Q: A tryptophan at the very end of the target's chain forms part of this binding site. The target is a DUF1840 domain-containing protein, and the binder is a 94-residue minibinder.

The target sequence is: MLITFHSKVVAEVLMLTDHAGALLQAAGKSFGDKIPERGVFTVEQLGPAISGIERAIDDYQSSHDKSDEEDDDKAPASPMARMVGLKERAFPLLDMMRQSLAANAEVTWEVSRGW

The starting binder is: SVYRKYFDVTLEPGLSYEQLVAQLIEKVERILRRKGLEDARPVSLWALPRPDGTEAVTLVFFDGRAFIFFTVIVPKEEVSAMQEAFKQLVRKYQ

Modelled complex:
């Protein structure tokens, strides 16, 4: 499943849904098991969304800086793998949101499965 | 923390849409094979404008431990071919 983020001020950001869920939740969207097939961040929502994602990145990094004592994560299974690289995965969406906010433009998304 | 690998990809000028799509896929997969990164899977793509009017397109792969970033500089009109190449890579590995 692919998610596409759109804004009139920058080119689309394409991402697998498996990598987008944590970003959307950090940005303030609530949803059950599946990302909604369509959505929007209005201009009023972009500031809080940016702050939420930035906070999630900071929280993840702080936690993992402190957790080195025991070891080696011999089983940092799925949860840790999902969070790995959150900053790097967030960058293109944060950039789109920042430019969209500055231009007073919305950010929208759709989930695609057909192709 | 997180391992990051960066690769630059250059495409031949003057290719058709279909040729651009095929060449990007071929070059990205070749680099992945040469570097022993065949388990890496495509995860995102974006494009950023450059001062000279071209676009820096980034394709990101992840193999569970490292993010692999491929950067391709193309004219703005070729960004859609890069997006199609990414979509084909996603389909291939699903």
């Amino acid at each position: 499943m692919l998610i596409t983020f759109h804004s009139k001020v920058v080119a689309e950001v394409l991402m697998l849904t498996d990598h987008a869920g944590a970003l959307l939740q950090a940005a303030g969207k609530s949803f059950g098991d599946k990302i909604p097939e369509r959505g929007v961040f209005t201009v009023e929502q972009l500031g809080p969304a940016i702050s939420g994602i930035e906070r999630a990145i900071d929280d993840y990094q702080s936690s993992h800086d402190k957790s080195d004592e025991e070891d080696d994560d011999k089983a940092p299974a799925s949860p840790m793998a999902r969070m790995v690289g959150l900053k790097e995965r967030a960058f293109p969406l944060l950039d789109m949101m920042r430019q969209s906010l500055a231009a007073n433009a919305e950010v929208t998304w759709e989930v695609s499965r057909g192709w | 923390s997180v391992y990051r690998k960066y690769f630059d990809v250059t495409l031949e000028p003057g290719l058709s849409y279909e040729q651009l799509v095929a060449q990007l896929i071929e070059k990205v997969e070749r680099i992945l094979r040469r570097k022993g990164l065949e388990d890496a899977r495509p995860v995102s793509l974006w494009a950023l404008p450059r001062p000279d009017g071209t676009e820096a397109v980034t394709l990101v792969f992840f193999d569970g431990r490292a993010f692999i970033f491929f950067t391709v500089i193309v004219p703005k009109e070729e960004v859609s071919a890069m997006q199609e190449a990414f979509k084909q890579l996603v389909r291939k590995y699903q």

How do they fit together?

A: That tryptophan, Trp115, lies against the binder's second helix, as do the target's Leu2, Leu14 and Leu16. The binder's second strand pairs with the backbone of Leu14 and Leu16, and side chains from its sheet reach the target's helix around Glu88 to Pro92. All structures and binding changes here are computational predictions, not experimental observations.

Q: What does L48E do in the binder's second strand?

A: Leu48 starts out resting on the target's Phe91. The variant comes out behind the starting design in the prediction. Glu48 sits near the target's Asp95, the Phe91 contact is gone, and the binder's Phe67 leaves the target's Arg89. Trading hydrophobic packing for neighboring negative charges is the likely cost, and leucine stays.

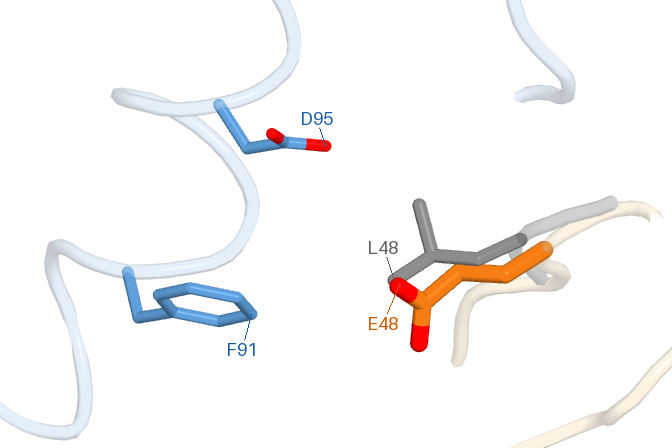
L48E beside target Phe91 and Asp95, with the old side chain in gray, the new one in orange and target residues in blue. Each close-up shows one of several predicted models, with close polar atoms joined by dashes; the text follows the consensus of the predictions, so the two can differ.

Q: And F69Y, in the fourth strand?

A: Phe69 lies against the target's Glu88. With tyrosine, predicted affinity is much higher, and this variant becomes the current lead. Tyr69 only grazes Glu88, while the binder's Phe67 now settles against that residue. The added hydroxyl may shift the local packing, but these small changes don't explain so large a gain.

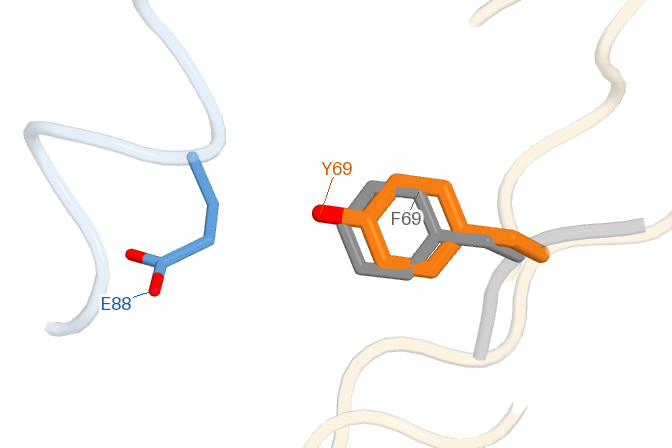
F69Y next to the target's Glu88.

Q: With Tyr69 in place, how does L48Y fare?

A: In the current lead, Leu48 just brushes the target's Asp95. Tyrosine comes out far behind in the prediction, with no reliable bound arrangement. The ring may be too bulky for this spot, though there are no dependable contacts to confirm that.

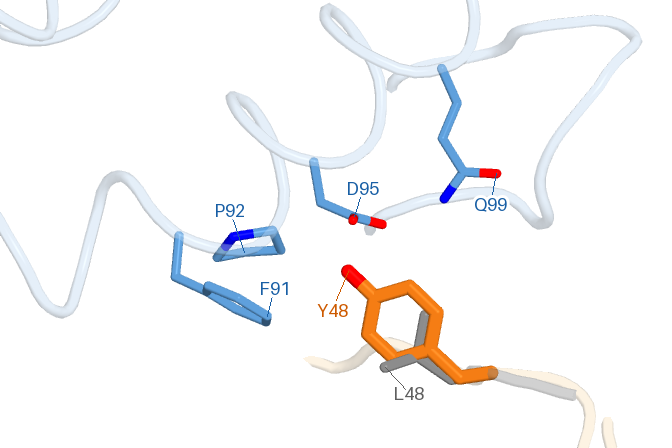
L48Y laid onto the earlier design's pose, with target Phe91, Pro92, Asp95 and Gln99.

Q: What about W46Q, on the same strand?

A: Trp46 covers the target's Phe91 and Pro92. Predicted affinity is far lower after this mutation, and the binder can't be placed with confidence. Phenylalanine and proline rings offer a good surface for a broad aromatic side chain, which a slim, polar glutamine probably cannot replace.

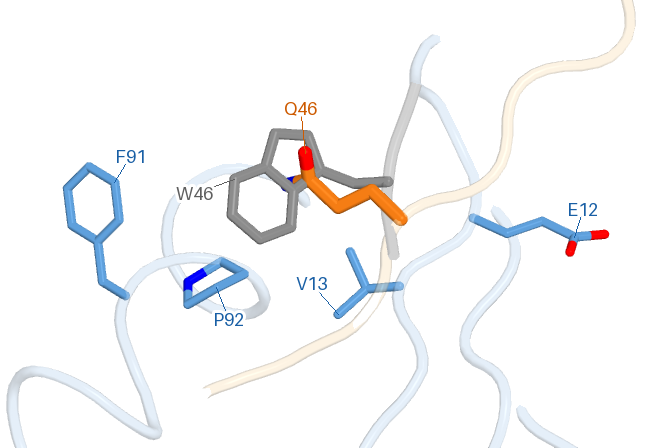
W46Q among target Glu12, Val13, Phe91 and Pro92.

Q: What happens with M82I, in the second helix?

A: Met82 has no consistent contact with the target. The variant falls far behind the current lead in the prediction, and its position on the target is uncertain. Interface contacts don't account for this. Isoleucine branches close to the backbone, so it might disturb the helix or its packing within the binder.

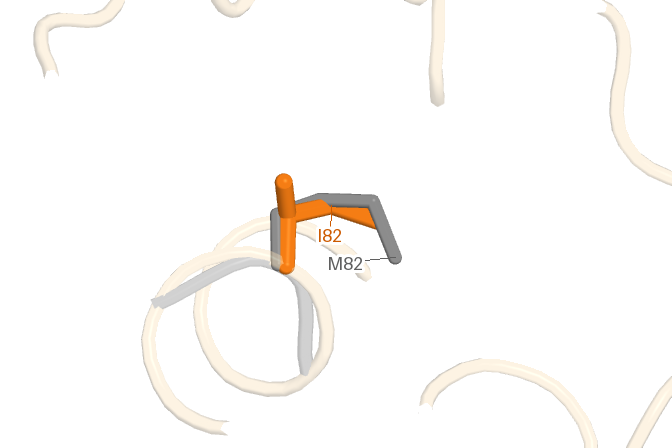
M82I laid onto the earlier design's pose, with no target residue near enough to draw.

Q: And K87I, farther along that helix?

A: The binder's Lys87 lies across the target's Leu14 and Trp115. Isoleucine gives much lower predicted affinity and no trustworthy model of the complex. Lysine's long, flexible chain may reach these hydrophobic residues while keeping its charge in water, a fit that a shorter, branched residue could miss.

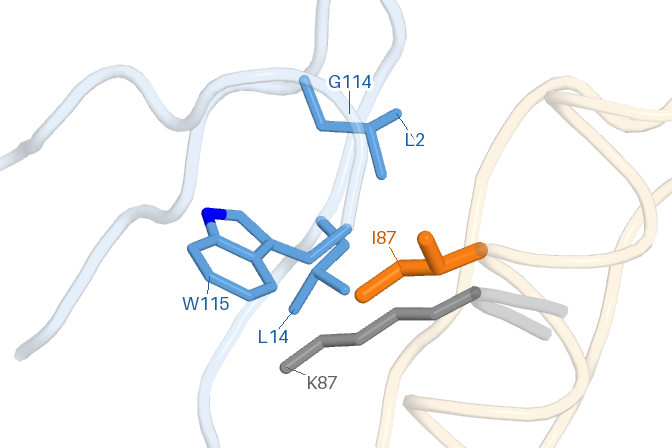
K87I with target Leu2, Leu14, Gly114 and Trp115.

Q: How about F86M, next door?

A: Phe86 nestles against the target's Leu2 and Leu14. In the prediction, methionine comes out far behind, leaving the binding geometry unresolved. It is also hydrophobic, so the ring's size and rigidity probably matter. The current lead still carries only F69Y.

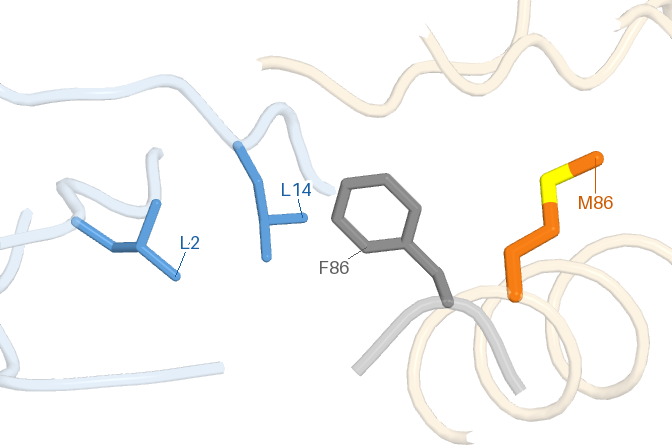
F86M facing the target's Leu2 and Leu14.

Q: Back on the second strand, what does V43E do?

A: Val43 makes a backbone hydrogen bond with the target's Leu16 and touches both Leu16 and His19. This variant comes out ahead in the prediction and becomes the current lead. Glu43 keeps those contacts, adding a hydrogen bond to His19 and a salt bridge to the target's Arg89. The gain likely comes from engaging polar groups that valine cannot bond with.

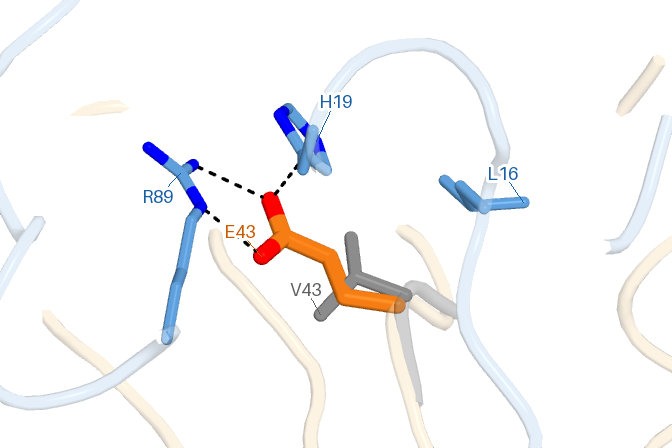
V43E alongside target Leu16, His19 and Arg89.

Q: And V60Q, in the third strand?

A: Val60 makes no lasting contact with the target. Predicted affinity is higher with glutamine, so the mutation joins F69Y and V43E in the current lead. Gln60 hydrogen-bonds to the backbone of the target's Glu88, although the binder's Ser44 loses touch with the target's Met15. The longer, polar side chain seems to span a gap that valine leaves open.

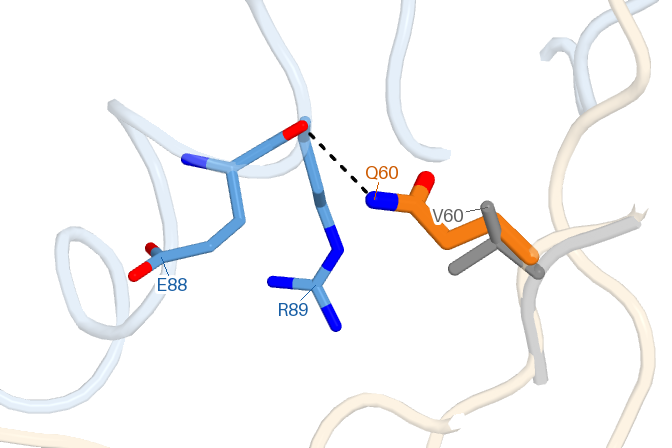
V60Q near the target's Glu88 and Arg89.

Q: What does R4H change in the first strand?

A: Arg4 leans on the target's Glu88 and forms a salt bridge with it, but also sits near the target's positively charged Lys87. Predicted affinity is about the same with histidine. His4 still rests on Glu88 and hydrogen-bonds to it. Losing the salt bridge may be offset by easing the repulsion. Arg4 is retained.

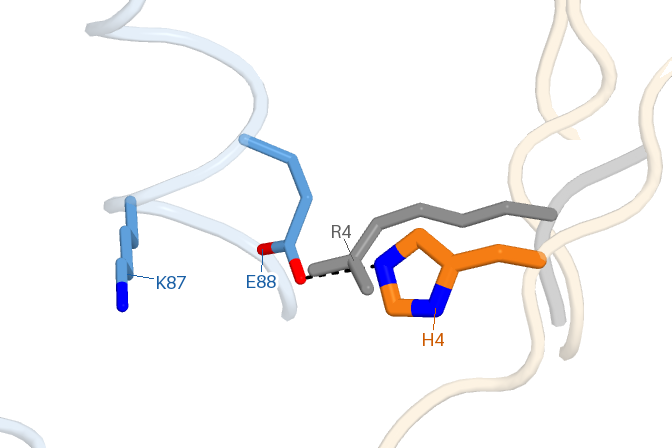
R4H with target Lys87 and Glu88.

Q: How does Q83N compare, in the second helix?

A: Gln83 sits against the target's Leu14. The variant is roughly level with the current lead in the prediction. Asn83 preserves that contact and adds a hydrogen bond to the target's Glu12, which may be worth little in competition with water. Glutamine stays.

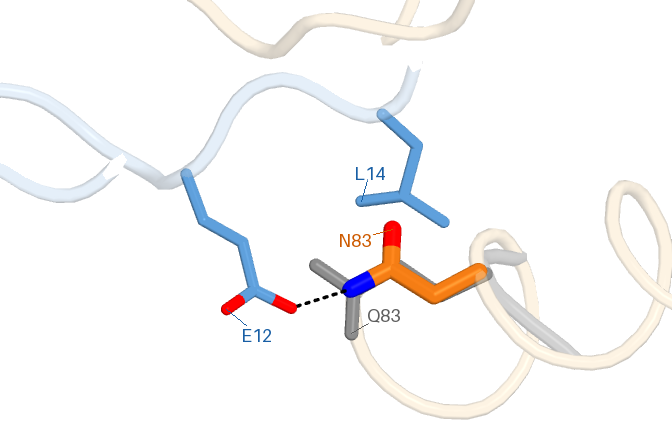
Q83N beside target Glu12 and Leu14.

Q: What about F62Y, in the third strand?

A: Phe62 makes only glancing contact with the target's Arg89. The mutation leaves predicted affinity essentially unchanged and isn't carried forward. Tyr62 skims the target's Val84 as well as Arg89, probably too lightly to matter.

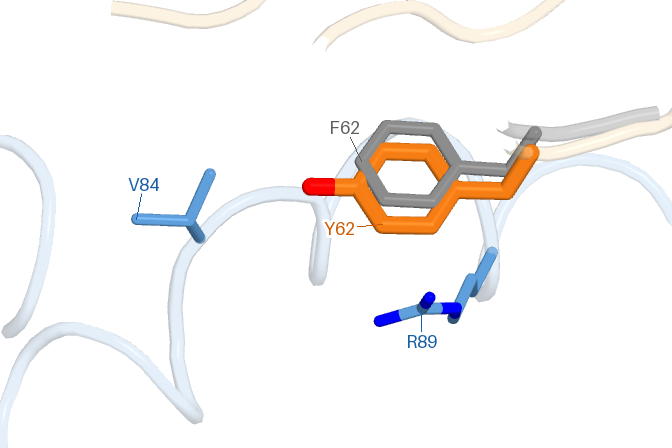
F62Y near the target's Val84 and Arg89.

Q: Returning to position 46, what happens with W46L?

A: Trp46 still lies over the target's Phe91 and Pro92. Leucine comes out behind in the prediction. It touches the same pair, and the binder's Leu45 gains packing against the target's Leu14. Taken with W46Q, this suggests that a smaller hydrophobic residue can hold the arrangement together, but that tryptophan's broad face suits the patch better.

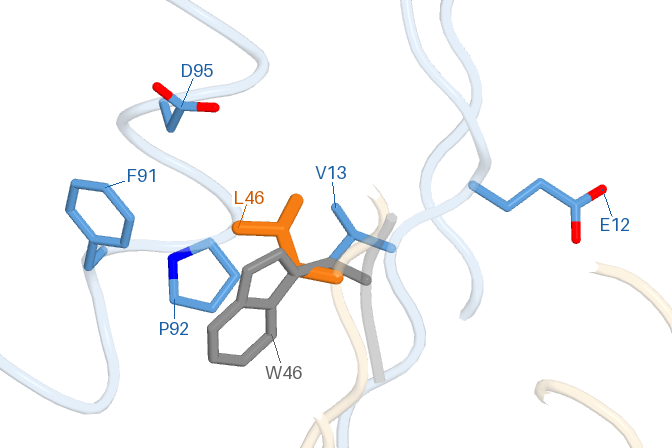
W46L among target Glu12, Val13, Phe91, Pro92 and Asp95.

Q: And E43W?

A: Glu43 contacts the target's Leu16, hydrogen-bonds to His19 and pairs with the charge of Arg89. Predicted affinity is far lower with tryptophan. Trp43 keeps the backbone bond to Leu16 and presses against His19 and Arg89, but the polar side-chain bonds disappear, and the binder's Phe67 loses Arg89. Bulk appears to be a poor substitute for those bonds, and may crowd the site.

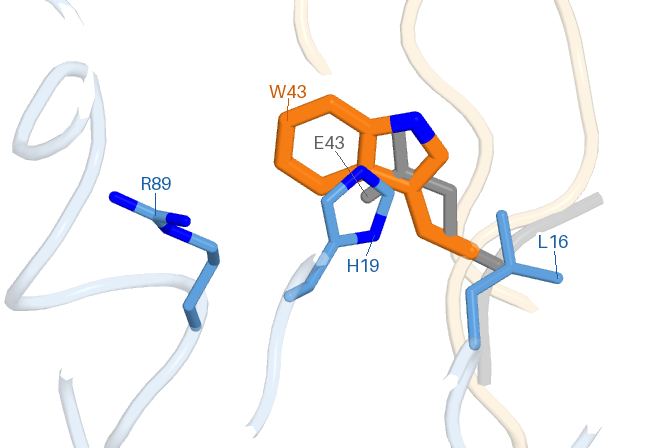
E43W with target Leu16, His19 and Arg89.

Q: What does L48E do when made in the current lead?

A: Here Leu48 only lightly touches the target's Asp95 and Gln99. This time the prediction is about even, and leucine is kept. Glu48 again lies near the negative Asp95. Leucine has no Phe91 packing to lose in this background, which may be why the same mutation costs less than it does in the starting design.

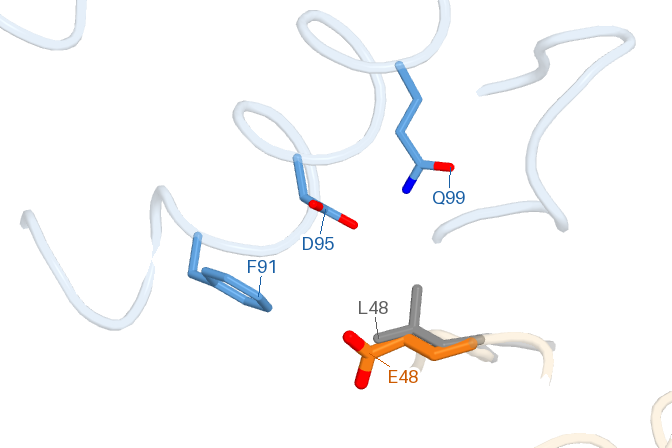
L48E near target Phe91, Asp95 and Gln99.

Q: How does R91F fare, toward the end of the second helix?

A: The binder's Arg91 rests on the target's Trp115. Predicted affinity hardly moves, so the mutation isn't adopted. Phenylalanine also lies against Trp115, but the binder's Val90 loses its contact there. The ring may simply redistribute the packing around the tryptophan.

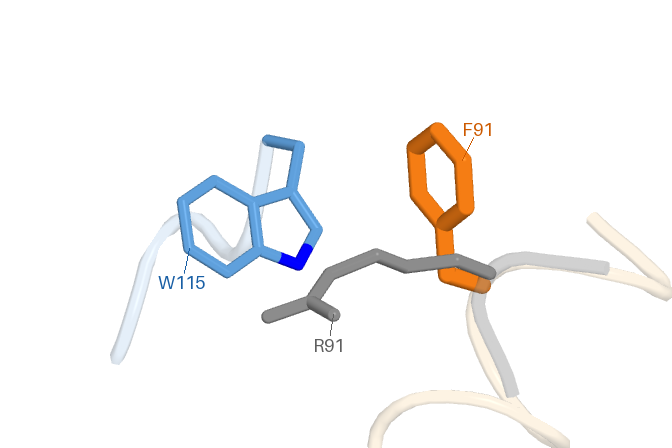
R91F beside the target's Trp115.

Q: And R91K?

A: This replaces the same arginine against Trp115, and the variant comes out neither ahead nor behind in the prediction. Lys91 scarcely reaches the tryptophan. Together with R91F, that suggests this contact contributes little. Arginine remains.

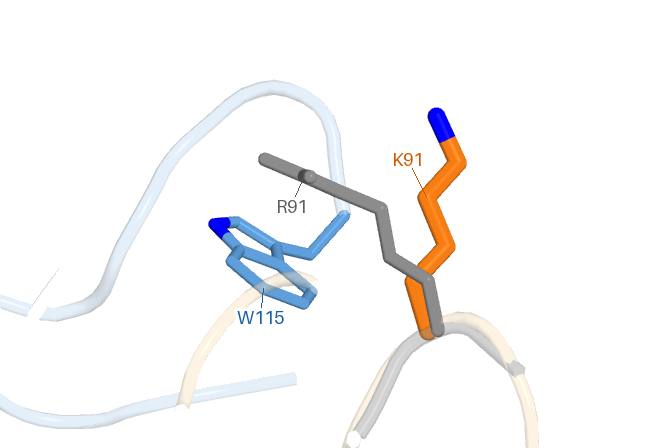
R91K with target Trp115.

Q: What about E43Q?

A: Glu43 has its backbone bond to the target's Leu16, its hydrogen bond to His19 and its salt bridge to Arg89. Glutamine gives much the same predicted affinity. It keeps the backbone pairing and hydrogen-bonds to both His19 and Arg89. Since valine and tryptophan rank below glutamate, polar bonding probably matters more here than the charge itself. Glu43 stays.

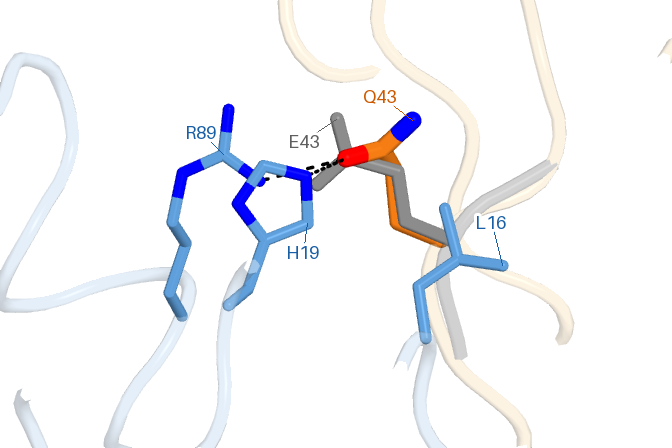
E43Q alongside target Leu16, His19 and Arg89.

Q: Which design ranks highest overall?

A: The one carrying V43E, V60Q and F69Y, which comes out far ahead of the starting binder in the prediction.

Its sequence is: SVYRKYFDVTLEPGLSYEQLVAQLIEKVERILRRKGLEDARPESLWALPRPDGTEAVTLQFFDGRAFIYFTVIVPKEEVSAMQEAFKQLVRKYQ

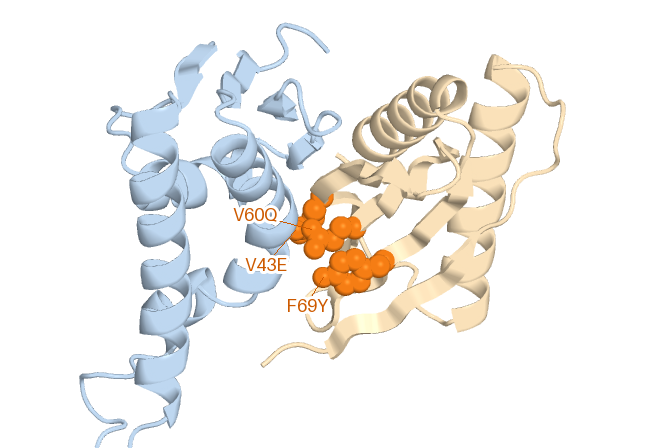
The whole final complex, with the target in pale blue, the binder in pale orange and the side chains from V43E, V60Q and F69Y as orange spheres.

Q: So what does this target want from a binder?

A: The predictions favor a strand that pairs with the target's Leu14 and Leu16 through binder positions 45 and 43, supported by large side chains. Tryptophan at 46 covers the target's Phe91 and Pro92, phenylalanine at 86 meets its Leu2 and Leu14, and a long lysine at 87 also lies on Leu14.

For the polar part of the site, they favor glutamate or glutamine at 43 to bond with the target's His19 and Arg89, and glutamine at 60 to reach the backbone of its Glu88. The binder's Phe67 packs nearby, though no variant tests it. Tyrosine at 69 and methionine at 82 are preferred for reasons the contacts leave unclear, while positions 4, 62, 83 and 91 tolerate the substitutions tried.

The predictions argue against giving up the rings at 46 and 86, placing isoleucine at 82 or 87, or putting a bulky aromatic residue at 43 or 48. A negative charge at 48, close to the target's Asp95, is at best neutral.